The target is an SMI1/KNR4 family protein from Comamonadaceae, possibly one domain of it.

Target sequence: MPFDVDDRFIDAAESDLQTRFPSTYRAAMRKRNGGAVSTPDDDWEIHPVADSSDRKRLARTLSSVVSETLVARDWPGFPQGAVAIANNGAGDLLVFMPKGEDLGAEVFAWRHDSQELDQIAADFSALS

Starting binder, the first baseline: MKIFTYTFKKPDKEKKIYRIRVLNPLGHIEDEDFIEEIIPKIIKKYIKRYRGLKIVNAIAYIDEKGNLILILELEE

The two are predicted to dock like this:
């Protein structure tokens, strides 16, 4: 069961990624920092926001949204400015795409093999 | 600067090597024993994450900002 997370760590993640998360994603992550969601086609593990407030929280948030996004951005064909919020364990990612200086609320699946982007949800709250 | 090194296999010269950089902020946590304990946990997560690739070696250190940095080398 994922823990909550303080806004200051979500703010830090936005600063590290030089962007702003959609409000529905922030609201969801504040209450449940990680976990799993299912879509009709796949199961996804949500990347947590890194929480360094204590040892237990740090150890639970090691594969953070920041860490996973920075790794993904070095991968060939990963969309410029995208933020990787979940993985299916097979190389595919759920992403937010940039929209101006912020991220759009829509959730896309990026398929590493074909490098295709498909919108799968109108926003993060639709993934429950 | 303390550097942790992990060797998993000899690289195959005929295969492509991917090098990825993993960053974990530590906040105010300075306990070296704890930091050494979480490094293998991070490595295991990325081995599982990239199971189509074989891990060759890993290097871990703490950067100037106090972040834990891992450099993982993966083979096709």
């Amino acid at each position: 069961m994922p823990f909550d997370v303080d806004d200051r760590f979500i703010d830090a993640a936005e600063s590290d990624l030089q962007t702003r998360f959609p409000s529905t994603y922030r609201a969801a992550m504040r209450k449940r920092n990680g976990g799993a969601v299912s879509t009709p086609d796949d199961d996804w593990e949500i990347h947590p926001v890194a929480d360094s407030s204590d040892r237990k929280r740090l150890a639970r948030t090691l594969s953070s949204v920041v860490s996973e996004t920075l790794v993904a951005r070095d991968w060939p064909g990963f969309p410029q400015g995208a933020v990787a919020i979940a993985n299916n364990g097979a190389g595919d990612l759920l992403v937010f795409m940039p929209k101006g200086e912020d991220l759009g609320a829509e959730v896309f699946a990026w398929r590493h093999d074909s490098q295709e982007l498909d919108q799968i949800a109108a926003d993060f709250s639709a993934l429950s | 600067m303390k550097i942790f090194t992990y060797t998993f296999k000899k690289p195959d010269k005929e295969k492509k090597i991917y090098r990825i950089r993993v960053l974990n902020p530590l906040g105010h946590i300075e306990d070296e024993d704890f930091i050494e304990e979480i490094i293998p946990k991070i490595i295991k997560k990325y081995i599982k994450r990239y199971r189509g690739l074989k891990i060759v070696n890993a290097i871990a250190y703490i950067d100037e900002k106090g972040n834990l940095i891992l450099i993982l080398e993966l083979e096709e």

Every structure and every verdict here is computed from predicted interface quality; none has been tested by experiment.

What happens with the swap R49→Y? R49 lies on the binder's helix 1, where its positive charge forms a salt bridge with the target's E68 and its side chain packs against the target's N87.

Prediction: the variant is strongly disfavored by the calculation, and the baseline stays as it is. The model finds no reliable placement for the changed binder. The likely reason is charge: tyrosine is large enough to make contact but cannot pair with acidic E68.

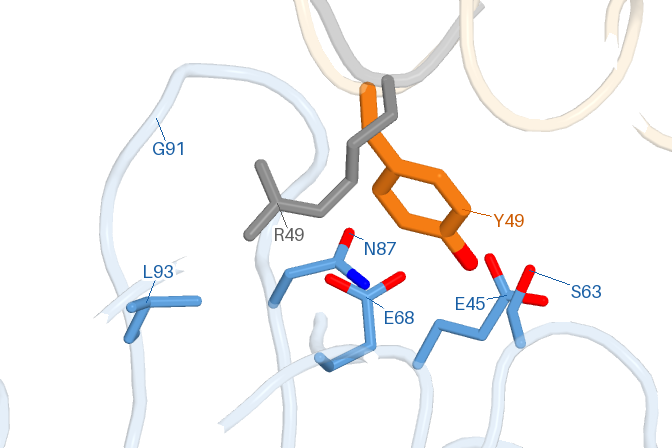
Close-up of R49→Y, laid onto the earlier design's pose, with the old side chain gray, the new one orange and the target's E45, S63, E68, N87, G91 and L93 blue. Throughout, dashed lines are the polar contacts of just the one model drawn; the text goes by what most predictions agree on, which may be fewer bonds.

What if four swaps arrive together, K15→R + L23→K + F34→L + L53→K? On the binder, loop residue K15 has no steady contact, strand residue L23 only grazes the target's S67, and loop residue L53 lightly meets the target's W75. F34, on helix 1, does more, packing on the target's R55 and L58.

Prediction: this variant is predicted to bind far more weakly, so none of the four is kept. No dependable pose emerges. Losing the aromatic ring at F34 may contribute, as may the new charges at 23 and 53, but the four cannot be separated.

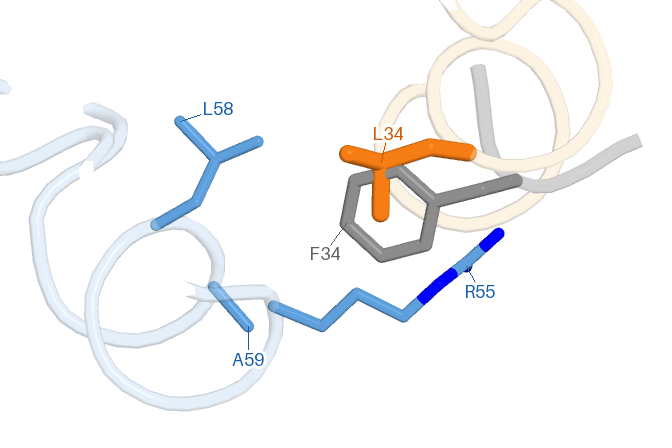
Close-up of F34→L, with the target's R55, L58 and A59.

Does the baseline gain from L23→Y + L26→S + D31→W + I42→L? L23 has its slight touch on the target's S67, and loop residue L26 lightly meets the target's S52 and L58. D31, also in a loop, packs on the target's R55 and pairs with its charge, while I42 on helix 1 packs on the target's L62.

Prediction: the calculation disfavors the combination by a wide margin, and the baseline is unchanged. The modelled complex loses its confident arrangement. Tryptophan at 31 has no negative charge to offer R55, a plausible part of the cost, though the other three swaps may share it.

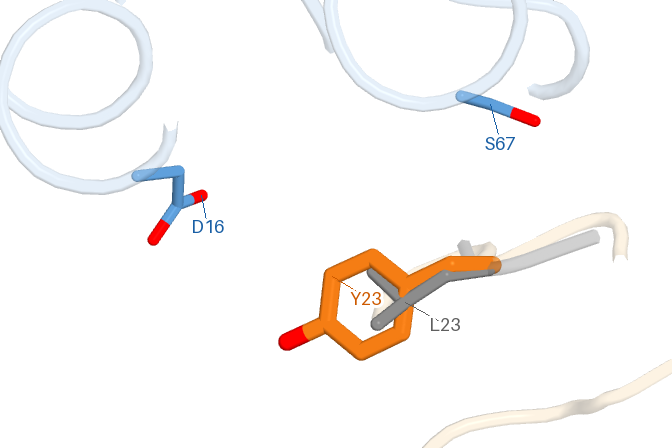
Close-up of L23→Y, with the target's D16 and S67.

How does the interface take V22→Q + K45→W + Y50→L + R51→Y? The binder's V22 sits in strand 2 and lightly touches the target's S67 and V71. K45, on helix 1, packs on the target's S63. In the loop that follows, Y50 packs on the target's V71, and the side chain of R51 hydrogen-bonds to the backbone of the target's G89.

Prediction: the variant is expected to bind far more weakly, and the baseline holds. Again the model cannot place the binder with confidence. Four sites change character at once, so the contacts do not show which swap matters most.

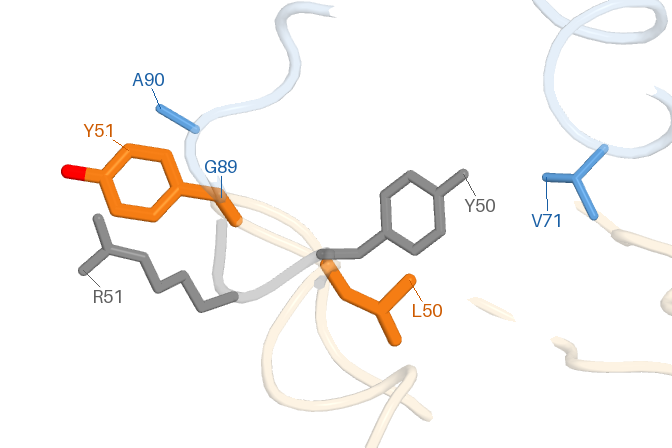
Close-up of R51→Y and Y50→L, laid onto the earlier design's pose, with the target's V71, G89 and A90.

Can helix 1 accept I38→Y + Y46→F? The binder's I38 packs on the target's L62. Y46 packs on the target's E68 and hydrogen-bonds to both S67 and E68.

Prediction: the pair is heavily disfavored by the calculation and is not carried forward. The pose becomes uncertain. Phenylalanine lacks the hydroxyl of tyrosine, and tyrosine is bulkier than isoleucine; either change could hurt, and this test does not divide the blame.

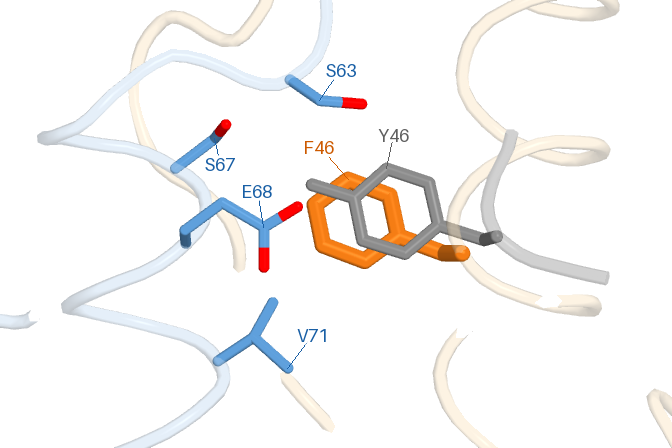
Close-up of Y46→F, with the target's S63, S67, E68 and V71.

What does Y50→Q do by itself? In the baseline, this binder loop residue packs its ring on the target's V71.

Prediction: there is essentially no change in predicted binding, and the baseline keeps its tyrosine. The glutamine gives up V71 and only lightly meets the target's W75. The ring at this position appears to add little that the calculation values.

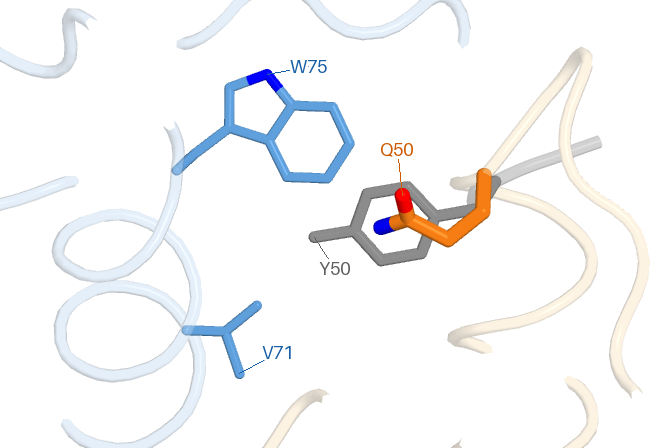
Close-up of Y50→Q, with the target's V71 and W75.

And L23→F alone? The binder's L23, on strand 2, makes only a slight contact with the target's S67.

Prediction: this variant is favored by the calculation, and F23 joins the baseline. The new side chain packs on the target's D16 and V66. A larger, aromatic side chain probably fills space that leucine leaves unused.

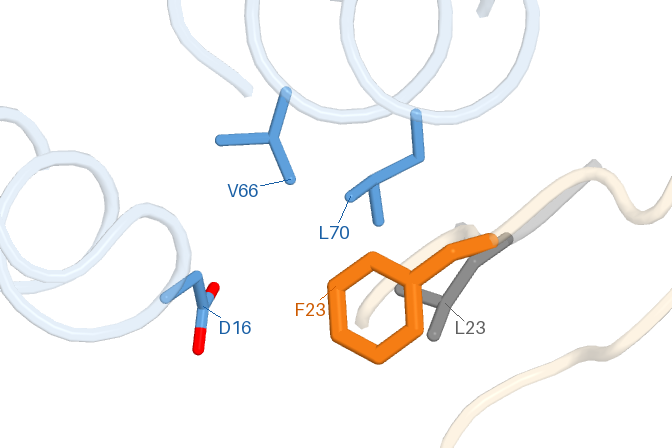
Close-up of L23→F, with the target's D16, V66 and L70.

Is D31→E a harmless exchange of one acid for another? The binder's D31 packs on the target's R55 and forms a salt bridge with it.

Prediction: far from neutral, the swap is predicted to bind much more weakly, and D31 stays. The salt bridge survives, but E31 no longer packs on R55. Elsewhere, F34 gains packing on the target's A59 and Y46 loses its hydrogen bond to S67. Glutamate is longer than aspartate, yet these modest shifts do not really explain so large a drop.

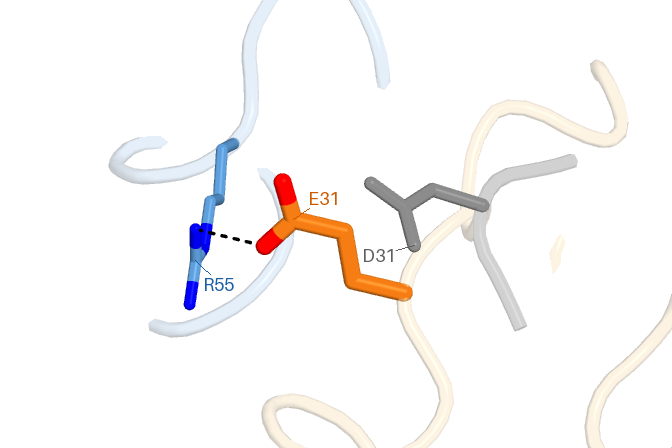
Close-up of D31→E, with the target's R55.

What if the same acid swap comes with others, as L26→M + D31→E + Y46→A + R51→Q? The binder's L26 lightly touches the target's S52 and L58, and D31 holds R55 as before. Y46 hydrogen-bonds to the target's S67 and E68 and packs on E68 and V71, while R51 now only grazes G89.

Prediction: the calculation ranks this variant far below the baseline, which does not change. No trustworthy pose is found. Alanine removes all of tyrosine's polar and aromatic surface, but D31→E already scored badly alone, so the loss cannot be pinned on position 46.

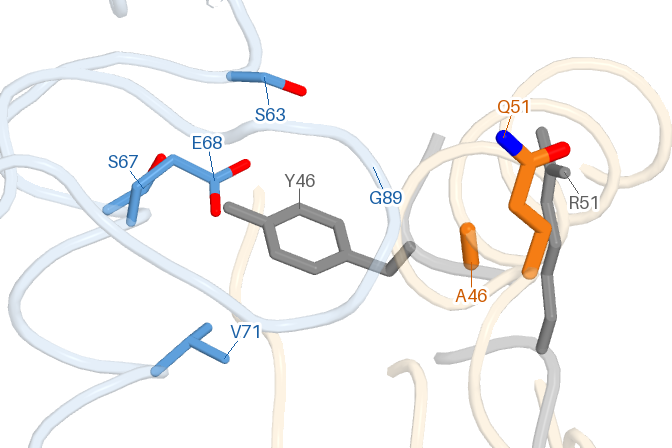
Close-up of Y46→A and R51→Q, with the target's S63, S67, E68, V71 and G89.

What about D31→E in different company: Y18→F + N24→I + D31→E + L53→W? On the binder's strand 2, Y18 has no steady contact in the current baseline and N24 only brushes the target's L62. D31 packs on and pairs with the target's R55, and L53 packs on the target's W75.

Prediction: this combination is predicted to bind more tightly, and all four swaps enter the baseline. F18 packs on W75, I24 packs on L62, and E31 keeps both its packing and its salt bridge with R55. W53 has no steady contact, and F34 loses its packing on L58. Greasy side chains at 18 and 24 plausibly suit their nonpolar neighbors, though the gain belongs to the set.

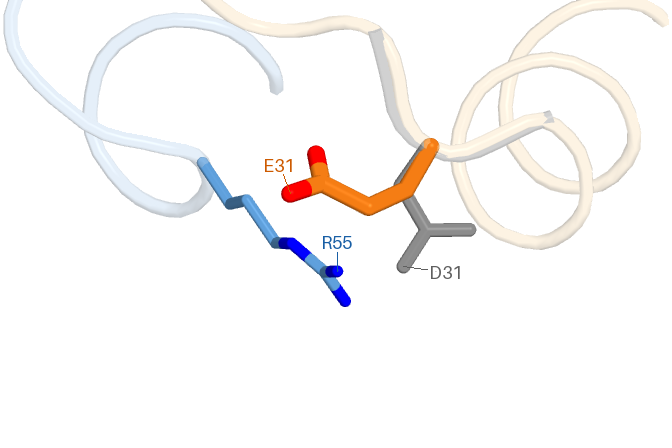
Close-up of D31→E, with the target's R55.

Can the baseline absorb V22→G + R49→M? The binder's V22 lightly touches the target's S67 and V71; R49 pairs with the target's E68 and packs on N87.

Prediction: the variant is disfavored by a large margin and is dropped. The pose shifts, G22 has no steady contact, and I24 loses its packing on L62. M49 still packs on N87 but cannot form a salt bridge with E68. Loss of the positive charge is a likely contributor, with glycine's effect on the strand left unresolved.

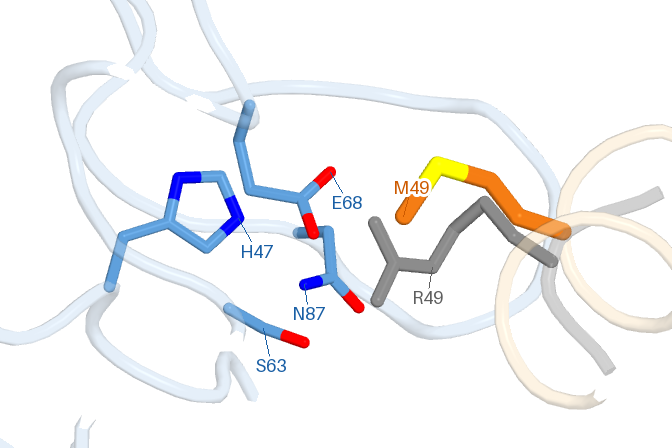
Close-up of R49→M, with the target's H47, S63, E68 and N87.

What follows from I24→A + E31→K? In the baseline, the binder's I24 packs on the target's L62, and E31 packs on the target's R55 and pairs with its charge.

Prediction: binding is predicted to be far weaker, and both residues stay as they were. A24 makes no steady contact and K31 only grazes R55, although F34 regains packing on L58. Lysine puts positive charge near positive charge, and alanine is too small to replace isoleucine; both probably count against the variant.

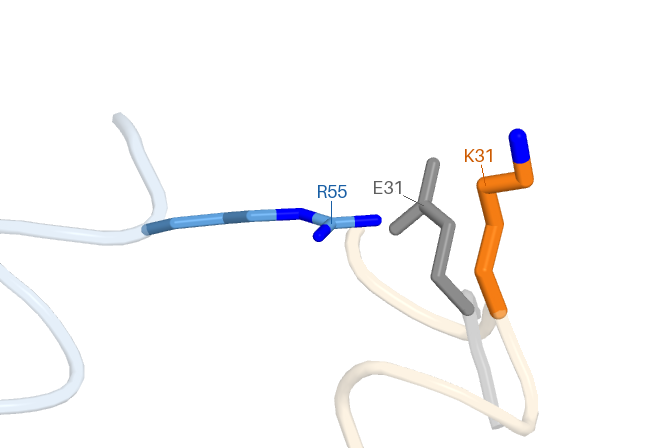
Close-up of E31→K, with the target's R55.

Does Y50→Q fare differently when paired with F4→Y? The binder's F4, on strand 1, has no steady target contact. Y50 now packs on the target's W75.

Prediction: the pair is favored by the calculation, and Y4 and Q50 become part of the baseline. Q50 still packs on W75, while Y4 remains without steady contact. The gains appear elsewhere: D33 forms a salt bridge with the target's R55, and F34 packs on L58 and A59. E31 loses its packing on R55 but keeps its salt bridge. Why these swaps bring those contacts is not clear.

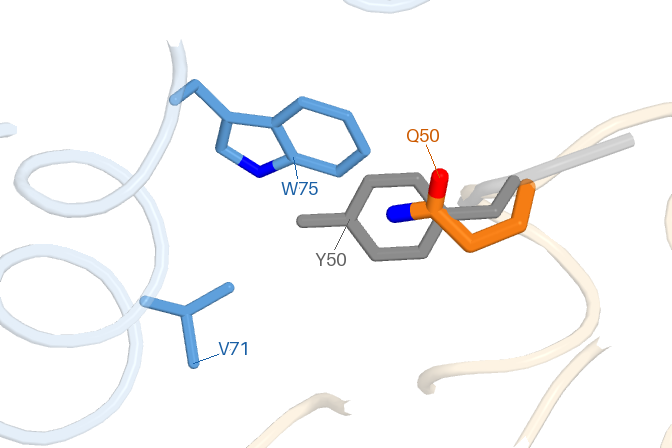
Close-up of Y50→Q, with the target's V71 and W75.

What does the new baseline make of V22→L + I24→A + E31→V + D33→E? The binder's V22 grazes the target's S67 and I24 packs on L62. E31 and D33 each form a salt bridge with the target's R55.

Prediction: the variant is predicted to bind far more weakly, leaving the baseline intact. Confidence in the pose is lost. Valine at 31 removes one negative charge facing R55, and alanine at 24 shrinks a nonpolar contact, but the separate costs remain unknown.

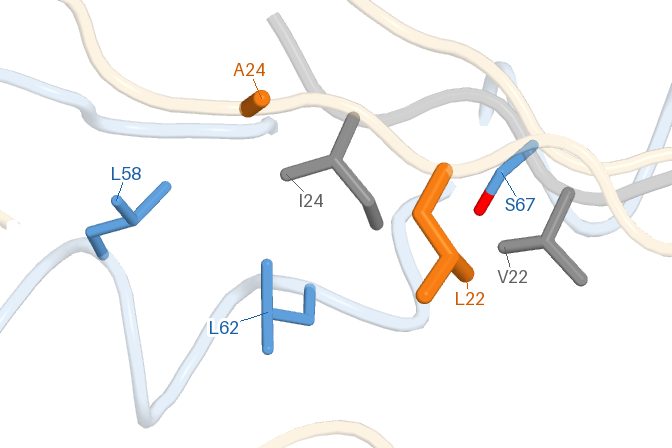
Close-up of V22→L and I24→A, with the target's L58, L62 and S67.

How much depends on the helix 1 pair changed by K45→R + Y46→A? The binder's K45 forms a salt bridge with the target's E45 and packs on S63. Y46 hydrogen-bonds to the target's S67 and E68 and packs on E68.

Prediction: the calculation sees hardly any difference, and the baseline is retained. R45 only lightly touches A59, L62 and S63, and A46 has no steady contact, while F23 gains packing on the target's L70. That gain may offset some of what is lost; at least here, the tyrosine's contacts do not look essential.

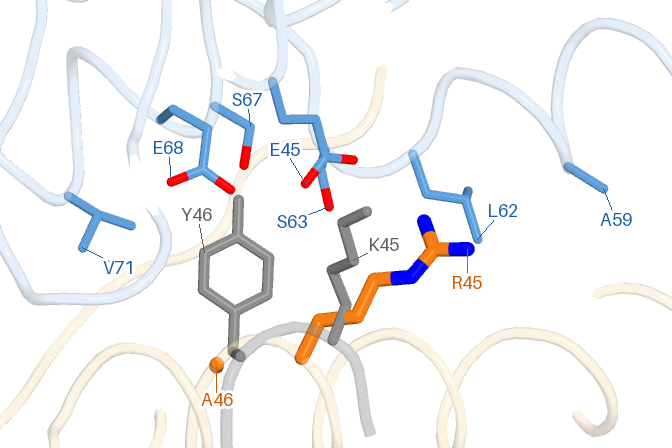
Close-up of Y46→A and K45→R, with the target's E45, A59, L62, S63, S67, E68 and V71.

Could helix 1 carry D33→K + F34→A + Y46→I + R49→L? The binder's D33 pairs with the target's R55, and F34 packs on R55, L58 and A59. Y46 hydrogen-bonds to the target's S67 and E68 and packs on E68, while R49 pairs with E68 and packs on it and N87.

Prediction: this variant is very strongly disfavored, and nothing from it is kept. The model reaches no firm pose. Two salt bridges lose their binder partner, one of them replaced by a like charge, which likely matters even though the individual effects are mixed together.

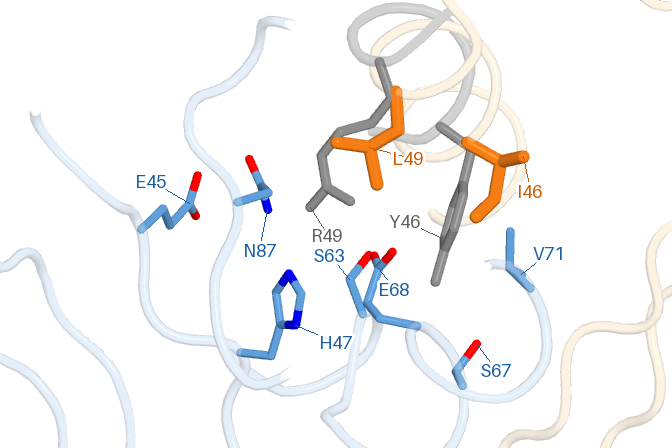
Close-up of R49→L and Y46→I, with the target's E45, H47, S63, S67, E68, V71 and N87.

Is the charge at 33 needed, or would D33→Y serve? The binder's D33 contributes a salt bridge to the target's R55.

Prediction: the swap is predicted to bind far more weakly, so D33 remains. Y33 does pack on R55, and F23 gains packing on L70, but K45 loses its salt bridge with E45. Packing on R55 seems a poor substitute for a negative charge beside it.

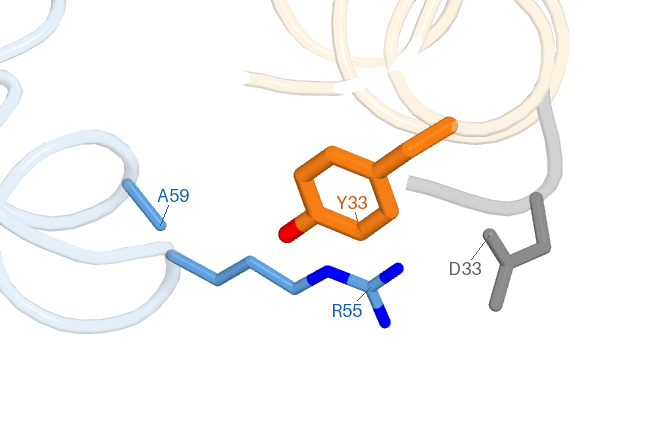
Close-up of D33→Y, with the target's R55 and A59.

Would extra positive charge help, as in G27→R + K41→R? The binder's G27, in a loop, lightly touches the target's S52; K41, on helix 1, lightly touches L62.

Prediction: the variant is disfavored by the calculation, though less severely than many others, and the baseline stands. R27 packs on S52, R41 grazes A59 and L62, and E31 regains packing on R55. Since contacts are gained rather than lost, they do not explain the result.

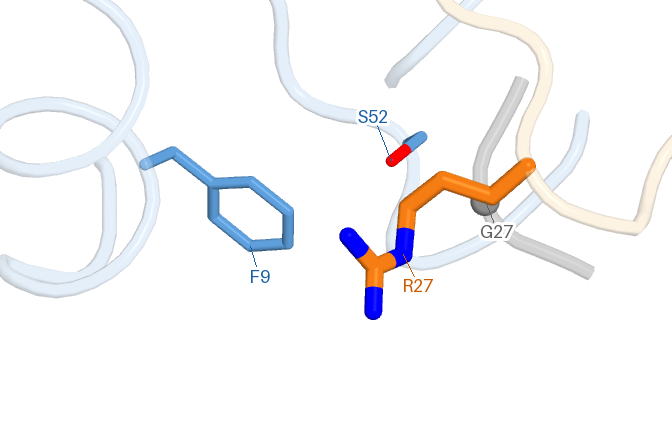
Close-up of G27→R, with the target's F9 and S52.

What if acid is placed at both sites in D33→E + F34→E? The binder's D33 pairs with the target's R55, and F34 packs on R55, L58 and A59.

Prediction: the pair is expected to bind far more weakly and is not adopted. No confident pose remains. Glutamate keeps the charge at 33, but at 34 it replaces an aromatic ring with a charged group facing nonpolar L58 and A59, a probable source of trouble.

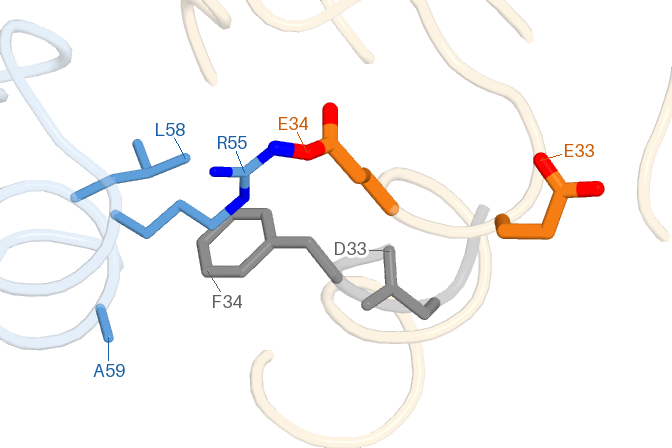
Close-up of F34→E and D33→E, with the target's R55, L58 and A59.

Which design ranks best overall? It is the baseline set by F4→Y + Y50→Q, which also carries Y18→F, L23→F, N24→I, D31→E and L53→W. It is predicted to bind far more tightly than the starting design, with a confident modelled interface.

Best design: MKIYTYTFKKPDKEKKIFRIRVFIPLGHIEEEDFIEEIIPKIIKKYIKRQRGWKIVNAIAYIDEKGNLILILELEE

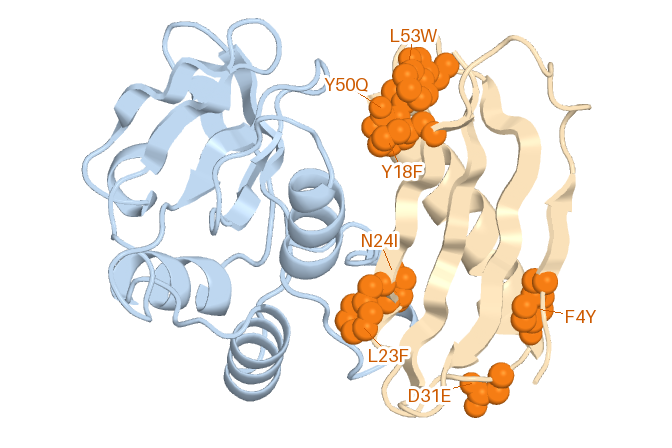
The whole final complex, with the target pale blue, the binder pale orange and the side chains that differ from the start shown as orange spheres.

What, then, does this target want from a binder? The predictions favor a positive charge at binder position 49, facing the target's E68: R49→Y fails alone, and the methionine and leucine versions fail in company. They also favor a negative charge at 33, facing the target's R55, since D33→Y fails alone. Position 31 also appears to want an acid for R55, but whether aspartate or glutamate suits it depends on the surrounding sequence.

Phenylalanine at 23 has the clearest support of any gain, because it was tested alone; it packs on the target's D16 and V66. An aromatic ring at 34 looks valuable against R55, L58 and A59, although leucine, alanine and glutamate there were tried only alongside other swaps. The same caution applies to nonpolar side chains at 24, 38 and 42, which pack on the target's L62. I20, P25 and I29 also make nonpolar contacts in the best design, but were never varied.

Some positions look more forgiving. Position 50 accepts tyrosine or glutamine, and the contacts of K45 and Y46 can be given up together at little predicted cost, at least in the later baseline. The predictions advise against removing the charges at 33 and 49, reversing the one at 31, or putting a charge in place of the ring at 34. Adding arginines at 27 and 41 together is also disfavored, a reminder that more contacts do not guarantee a better predicted interface.